Target, ubiquitin-like protein 5: MIEIVCNDRLGKKVRVKCNPDDTIKDLKKLIAAQTGTKWNKLVLKKWYTIFKNHVQLQDYEIHDGMNLELYYQ

Starting antibody Fv: VH: EVQLVQSGAEVKKPGSSVKVSCKASGGSFKIYIISWVRQAPGQGLEWMGGIIAIDGQTNYAQKFQGRVTITADESTSTAYMELSSLRSEDTAVYYCARLGEHGDFYFASWGQGTLVTVSS VL: NFMLTQPHSVSESPGKTVTISCTRSSGSISKEPVYWYQQRPGSAPTTVIYRYNERPSGVPDRFSGSIDSSSNSASLTISGLKTEDEADYYCQSIDYSAPQVVFGGGTKLTVL

Computed backbone of the complex, before any changes:
Amino acid sequence: MIEIVCNDRLGKKVRVKCNPDDTIKDLKKLIAAQTGTKWNKLVLKKWYTIFKNHVQLQDYEIHDGMNLELYYQ
Amino acid sequence: EVQLVQSGAEVKKPGSSVKVSCKASGGSFKIYIISWVRQAPGQGLEWMGGIIAIDGQTNYAQKFQGRVTITADESTSTAYMELSSLRSEDTAVYYCARLGEHGDFYFASWGQGTLVTVSS
Amino acid sequence: NFMLTQPHSVSESPGKTVTISCTRSSGSISKEPVYWYQQRPGSAPTTVIYRYNERPSGVPDRFSGSIDSSSNSASLTISGLKTEDEADYYCQSIDYSAPQVVFGGGTKLTVL
Repeated sequence: MIEIVCNDRLGKKVRVKCNPDDTIKDLKKLIAAQTGTKWNKLVLKKWYTIFKNHVQLQDYEIHDGMNLELYYQ
Repeated sequence: EVQLVQSGAEVKKPGSSVKVSCKASGGSFKIYIISWVRQAPGQGLEWMGGIIAIDGQTNYAQKFQGRVTITADESTSTAYMELSSLRSEDTAVYYCARLGEHGDFYFASWGQGTLVTVSS
Repeated sequence: NFMLTQPHSVSESPGKTVTISCTRSSGSISKEPVYWYQQRPGSAPTTVIYRYNERPSGVPDRFSGSIDSSSNSASLTISGLKTEDEADYYCQSIDYSAPQVVFGGGTKLTVL
């Protein structure tokens, strides 16, 4: 179990506990549950990486305490 | 540790294309971000672009947009850089390098370099 | 978009201390980490400083990095200069929003 910090453009932080073998889609669903938004309206980024839905967190080297950028479409 | 081995030197004519390979060993290629950096004789380092091996996303330096194509083949653990419409000023040593993990943006490992000479 | 400017060359005697500057043209030098590479003739670059002032394993502690917000620059300092330190040195940062990798122009260090 790891905790990820998702930062939106307004400076709000969403902290989500998840597993390294969860997919980005799984993470988006957890974020959506906390924020009351639709998971498929979320985009997660870090620098030039736009995280794709079907890839596991561990395959992007996403680790405990990592900060991700959160965007709404 | 991660080792990057590049293809051999090339001599090319102006107007042609070159494709340089970069084979990785000693780690899990699919998680790598592979960048290409060139260095003309007597000049500094110039970043050309990179690819995220797991999903094929690319990012190119503005100077090379439209002329450079970077690809990766997971089955062979090999990244490629192709530069088209070659000119004499493209004569350089071309390095591949592994960019650090997504929170640490430095070049952790470098290939040995590939000399590409563009001459008439 | 920004540039990183380095002196073209520096020189100093064995045993002395040299400082190589890396000045950022716009935005704060502290906005993104600065990395330093050593390149000997005929060889690929190697990292000597990452994250402003951290050294990879095997890099002597006479190599150190720093930043100076007032001059908007990073610096590589090499004390106790040895002839094997003669090389080209590059600073590097990123333009996070572009996104782009940015190298300094490089500095040739001569040990006389």

The site on the target consists mostly of loop residues between K46 and M66, together with the helical stretch Q58 to Y60 and the strand residue E69. It offers aromatic side chains (W47, Y48, Y60) and an acidic patch (D59, E61). In the starting design, CDR-L3 and part of CDR-H3 gather around target W47, CDR-H2 covers the surface from target Y48 to Y60, and CDR-H1 faces the acidic patch. Residues are numbered sequentially along each chain, without an antibody numbering scheme. Every structure and binding outcome here comes from computation, and none is measured.

Round 1 introduces heavy-chain F105Y, which raises predicted affinity relative to the starting design. This CDR-H3 residue lies against target W47 as either phenylalanine or tyrosine. The added hydroxyl may suit a partly exposed position, but it forms no evident hydrogen bond to the target, so the contacts leave the gain unexplained. The variant becomes the working design, on which further mutations are made.

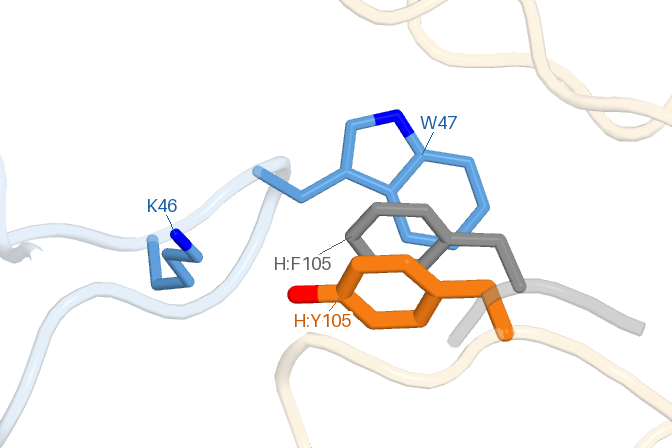
Heavy-chain F105Y beside target K46 and W47, with the old side chain in gray, the new one in orange and target residues in blue. Throughout, dashed lines are the polar contacts of just the one model drawn; a bond that most other predictions lack is treated as absent in the text.

In round 2, the heavy-chain G103D variant is predicted to be a far weaker binder than the working design. The CDR-H3 glycine only grazes target K46 and M66, and with aspartate the Fv has no reliable placement on the target. A charged side chain may be hard to accommodate in this setting, or the loop may miss the flexibility of glycine. The mutation is set aside.

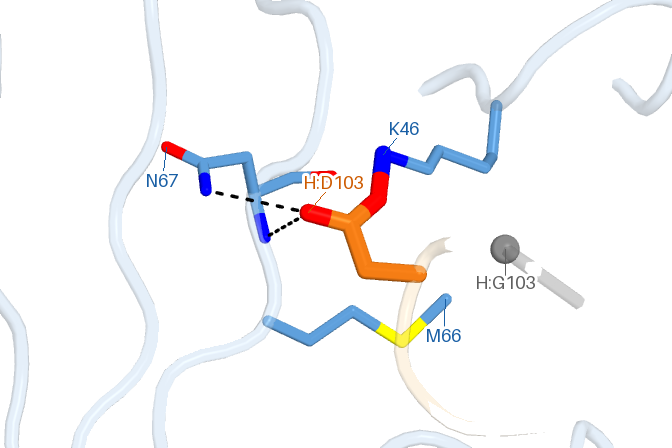
Heavy-chain G103D with target K46, M66 and N67.

For light-chain I94Q, in round 3, modelled binding is far lower. The isoleucine in CDR-L3 rests against target W47, whereas the variant yields no dependable complex. Glutamine puts a polar amide where a hydrocarbon met the indole ring, which plausibly makes a poorer seat for the tryptophan. The isoleucine stays.

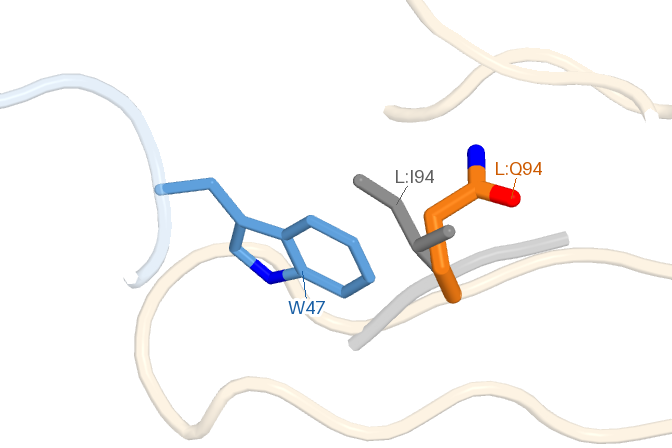
Light-chain I94Q near target W47, overlaid on the earlier design's pose.

Predicted affinity for the heavy-chain D55G variant of round 4 goes down sharply. In CDR-H2, the aspartate lies against target K52 and Y60 and hydrogen-bonds to the latter. The variant's binding mode is uncertain, but glycine has no side chain to supply these contacts and may also loosen the loop. The working design is unchanged.

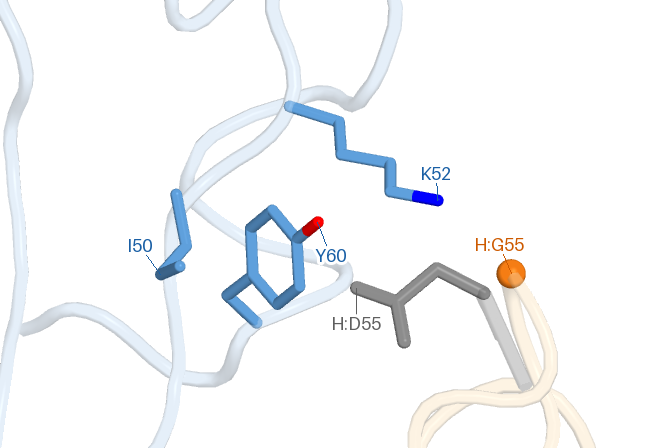
Heavy-chain D55G with target I50, K52 and Y60, overlaid on the earlier design's pose.

With the working design as the baseline, heavy-chain K30R in round 5 greatly lowers predicted affinity. The CDR-H1 lysine forms a salt bridge with target D59. Arginine preserves the positive charge, yet the variant cannot be placed with confidence. Charge alone therefore does not explain the result, and the broader guanidinium group may simply fit less well. Lysine is retained.

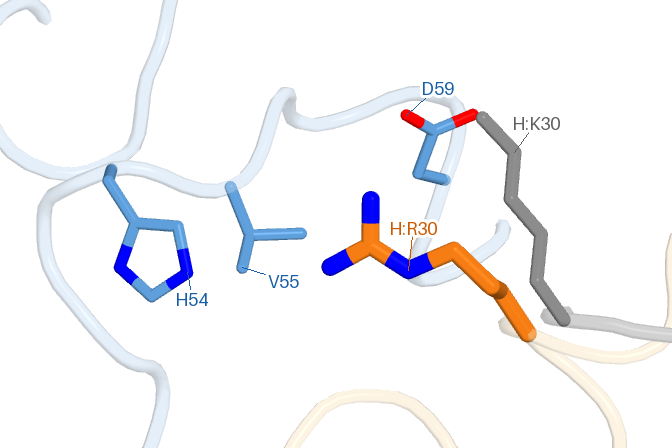
Heavy-chain K30R with target H54, V55 and D59, superposed on the earlier design's pose.

The heavy-chain Q57D variant of round 6 is expected to be a much weaker binder than the working design. This CDR-H2 glutamine hydrogen-bonds to the backbone of target I50 and lies along target I50 and K52. No well-defined complex emerges with aspartate, which is shorter and lacks the amide's hydrogen-bond donor. It probably cannot reproduce the backbone contact, even with a positive target lysine nearby to attract it. The mutation is dropped.

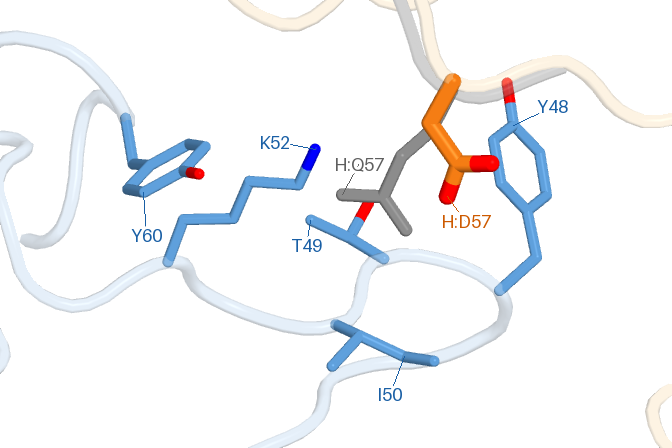
Heavy-chain Q57D among target Y48, T49, I50, K52 and Y60, superposed on the earlier design's pose.

Round 7 combines heavy-chain D55R with light-chain V101W, and computed binding is far lower. Beforehand, the aspartate engages target K52 and Y60, while the CDR-L3 valine only brushes target W47. The double variant has no trustworthy pose. Arginine could repel target K52 and tryptophan could crowd target W47, but the two effects cannot be separated. Neither mutation is kept.

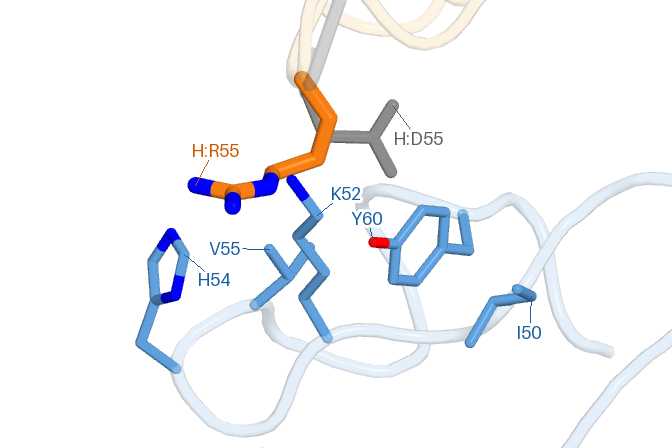
Heavy-chain D55R with target I50, K52, H54, V55 and Y60, overlaid on the earlier design's pose.

In round 8, predicted affinity for the heavy-chain I31H variant stays about the same. Histidine sits against target D59 and E61, just as the CDR-H1 isoleucine does. Elsewhere, heavy-chain I33 meets target Y48, and heavy-chain E101 loses its close approach to the like-charged target E61, without a net benefit. Histidine is mostly uncharged at neutral pH, which may be why it gains little from the acidic patch. The working design keeps isoleucine.

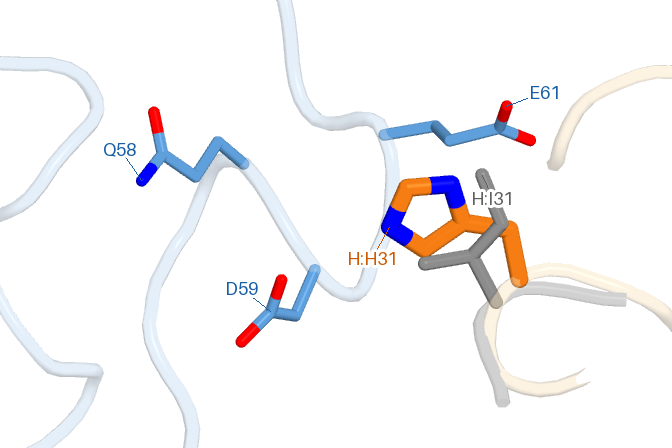
Heavy-chain I31H beside target Q58, D59 and E61.

Round 9 pairs heavy-chain I31R with heavy-chain G103D, and together they raise predicted affinity above that of the working design. Where isoleucine merely lay against target D59 and E61, arginine adds a salt bridge to D59 and reaches target Q58, hydrogen-bonding to its backbone. The new aspartate replaces glycine's glancing contacts with a hydrogen bond to target H63 and packing against target H63 and M66. Contacts around target E61 also shift: it gains heavy-chain H102 as a neighbor, loses its salt bridge with heavy-chain R98, and is no longer pressed by heavy-chain E101.

Since G103D alone fares very poorly in the same background, the arginine evidently makes the aspartate acceptable, perhaps by anchoring the Fv on the acidic patch and offsetting the added negative charge. Whether the aspartate adds anything beyond I31R is unresolved. Both mutations enter the working design.

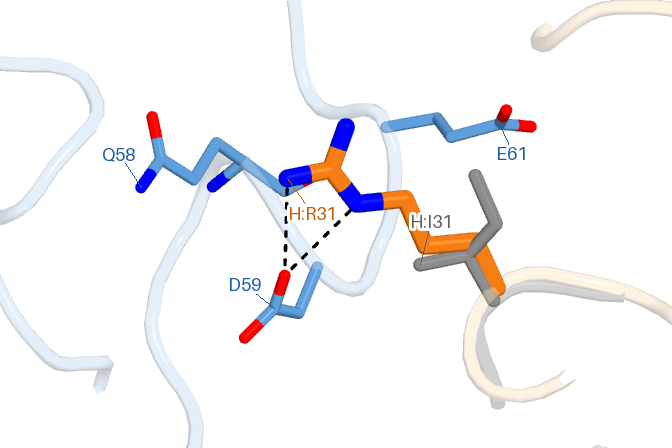
Heavy-chain I31R beside target Q58, D59 and E61.

Round 10 tests light-chain I94Q in this new background, and the variant is predicted to be a weaker binder than the working design. Glutamine still touches target W47, but light-chain D95 and Y96 each lose a hydrogen bond to that residue. This suggests that isoleucine both supplies a nonpolar surface and holds the neighboring part of CDR-L3 in position. The mutation is again discarded.

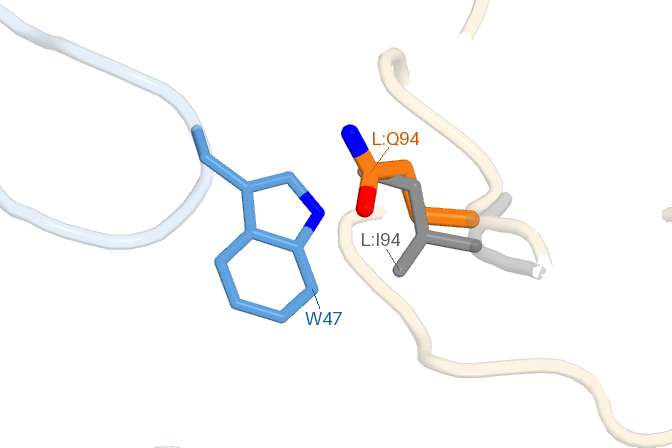
Light-chain I94Q next to target W47.

For heavy-chain I52V, in round 11, modelled binding is essentially steady. The smaller CDR-H2 side chain keeps isoleucine's contacts with target Y48 and T49 and also meets target Y60. Heavy-chain I33 gains contact with target Y48, while heavy-chain D103 loses its hydrogen bond to target H63 and heavy-chain E101 moves back toward target E61. These changes may cancel, and either branched hydrophobic residue appears to serve. The working design remains as it is.

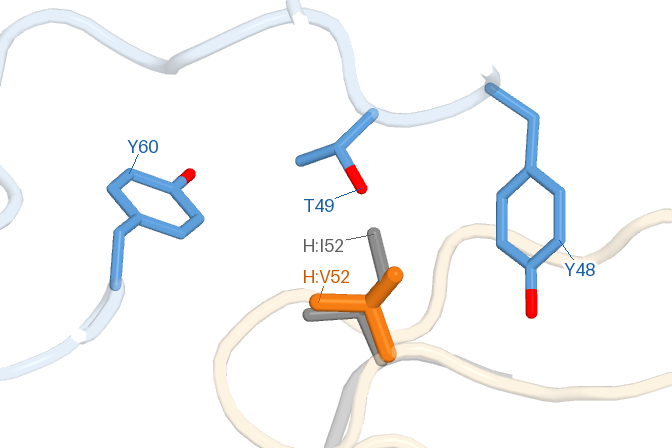
Heavy-chain I52V with target Y48, T49 and Y60.

Predicted affinity for the heavy-chain I54Y variant of round 12 falls steeply. The CDR-H2 isoleucine nestles against target V55, D59 and Y60, and with tyrosine no convincing complex is obtained. A long, rigid aromatic side chain is probably too large for a space that suits a compact aliphatic one. Isoleucine is retained.

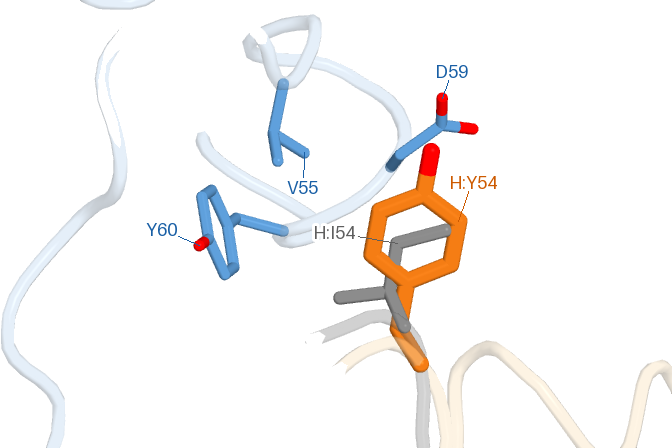
Heavy-chain I54Y with target V55, D59 and Y60.

Relative to the working design, heavy-chain D55V in round 13 greatly lowers computed affinity. Valine cannot form the aspartate's hydrogen bond to target Y60 or offer a negative charge near target K52, and the variant's placement is unreliable. Glycine, valine and arginine (the last in a double variant) all fare badly here, which points to a need for the carboxylate's polar interactions. The aspartate stays.

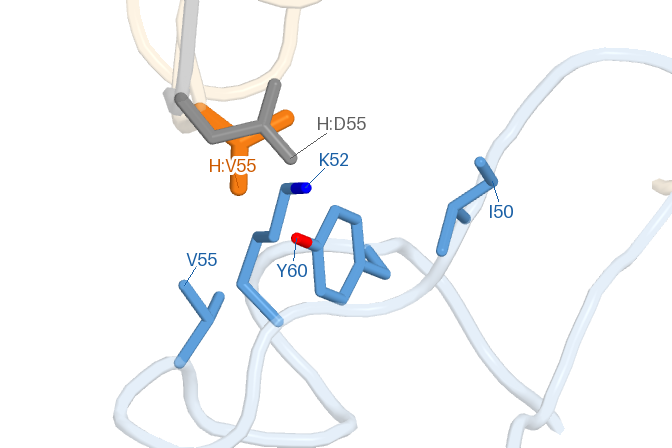
Heavy-chain D55V with target I50, K52, V55 and Y60, overlaid on the earlier design's pose.

In round 14, the light-chain Y96Q variant is expected to bind more weakly than the working design. The CDR-L3 tyrosine spans target W47 and E69, hydrogen-bonding to the backbone of the first and also to the second. Glutamine keeps only the packing against W47. Light-chain D95 also loses its backbone hydrogen bond to target W47, and heavy-chain E101 again nears target E61. Although polar, glutamine seems to lack the reach and flat surface needed to link the two target residues. It is not adopted.

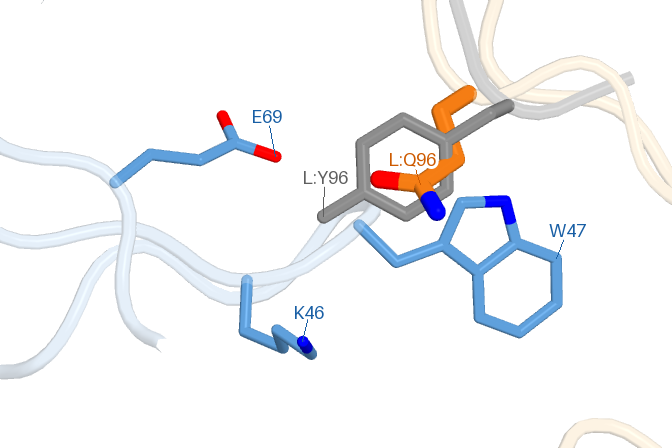
Light-chain Y96Q with target K46, W47 and E69.

For heavy-chain R31E, in round 15, predicted binding is far lower. The mutation removes the arginine that pairs with target D59 and bonds to the backbone of target Q58, and no credible pose remains. Glutamate would face target D59 and E61, making charge repulsion a likely contributor. Arginine is kept.

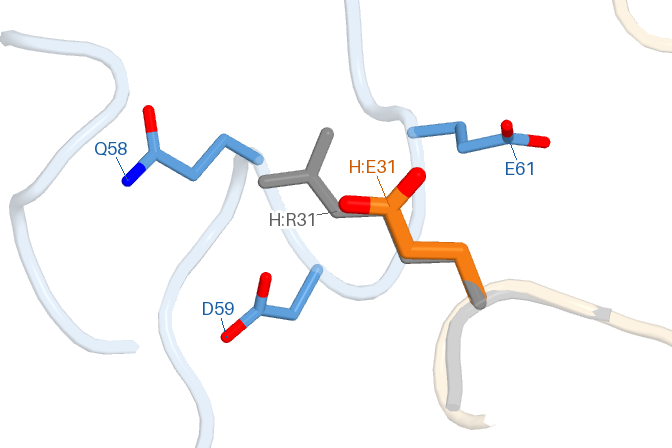
Heavy-chain R31E with target Q58, D59 and E61, superposed on the earlier design's pose.

Computed affinity for the heavy-chain R31N variant of round 16 drops sharply. This variant also lacks a well-determined binding mode. Asparagine is neutral, so repulsion by the new side chain cannot account for both losses. It can form hydrogen bonds but no salt bridge to target D59, and it is much shorter than arginine. This background appears to depend on arginine's charge and reach, and the working design is unchanged.

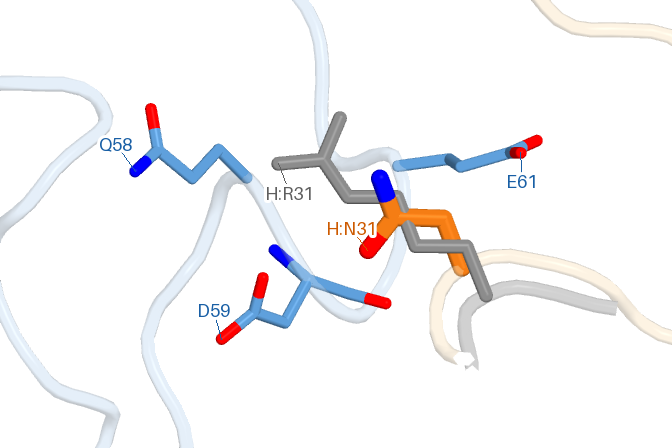
Heavy-chain R31N beside target Q58, D59 and E61.

Against the working design, heavy-chain E101S in round 17 raises predicted affinity. The CDR-H3 glutamate makes only marginal contact with target E61, and serine has no persistent contact with the target. Light-chain V101 also loses its contact with target W47. With no new bond formed, removing a negative charge near the acidic patch is a plausible cause. The inference is tentative, because the two glutamates separate in round 8 and approach in round 11 with little net effect. E101S is carried forward.

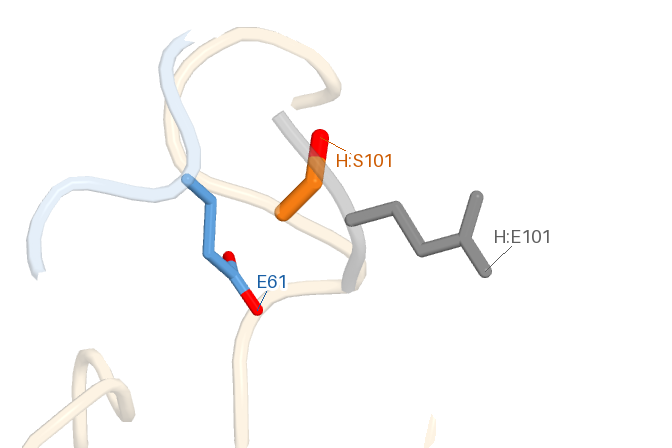
Heavy-chain E101S near target E61.

In round 18, the heavy-chain G100A variant is predicted to be a stronger binder than the working design. The glycine has no lasting contact with the target, and alanine only skims target E61, so direct contacts explain little. Alanine restricts backbone freedom and may help CDR-H3 hold its bound shape. The mutation is kept.

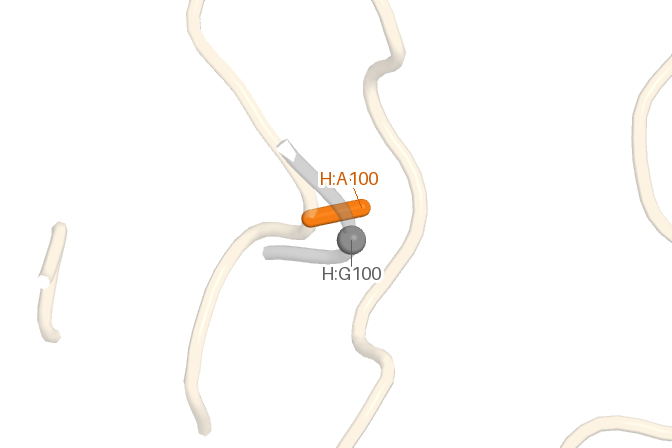
Heavy-chain G100A, with no target residue close enough to be drawn.

The best design overall carries heavy-chain I31R, G100A, E101S, G103D and F105Y, with the light chain unchanged. It is predicted to bind far better than the starting design, and its interface is modelled with confidence.

Final design: VH: EVQLVQSGAEVKKPGSSVKVSCKASGGSFKRYIISWVRQAPGQGLEWMGGIIAIDGQTNYAQKFQGRVTITADESTSTAYMELSSLRSEDTAVYYCARLASHDDYYFASWGQGTLVTVSS VL: NFMLTQPHSVSESPGKTVTISCTRSSGSISKEPVYWYQQRPGSAPTTVIYRYNERPSGVPDRFSGSIDSSSNSASLTISGLKTEDEADYYCQSIDYSAPQVVFGGGTKLTVL

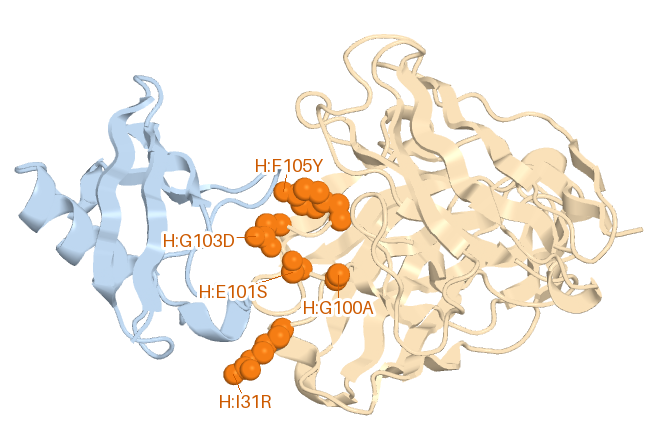
The whole final complex, with the target in pale blue, the binder in pale orange and side chains that differ from the start as orange spheres.

The predictions favor a binder that meets three parts of this target. At the acidic patch of target D59 and E61, they favor lysine at heavy-chain 30 and arginine at heavy-chain 31, both paired with D59. Across target Y48 to Y60, they favor branched aliphatic residues at heavy-chain 52 (isoleucine or valine) and 54 (isoleucine), with heavy-chain D55 bonding to target Y60 and heavy-chain Q57 to the backbone of target I50. Around target W47, they favor a nonpolar and aromatic cradle of light-chain I94 and Y96 and heavy-chain Y105, with Y96 also reaching target E69. Within CDR-H3, small neutral alanine and serine are preferred at heavy-chain 100 and 101, while heavy-chain D103, which bonds to target H63, does well only alongside heavy-chain R31.

The predictions disfavor glutamate facing the acidic patch, a bulky ring at heavy-chain 54, glutamine in the light-chain cradle around target W47, and loss of the hydrogen-bonding side chains at heavy-chain 55 and 57. Matching charge is not sufficient by itself: arginine is favored at heavy-chain 31 and strongly disfavored one residue earlier.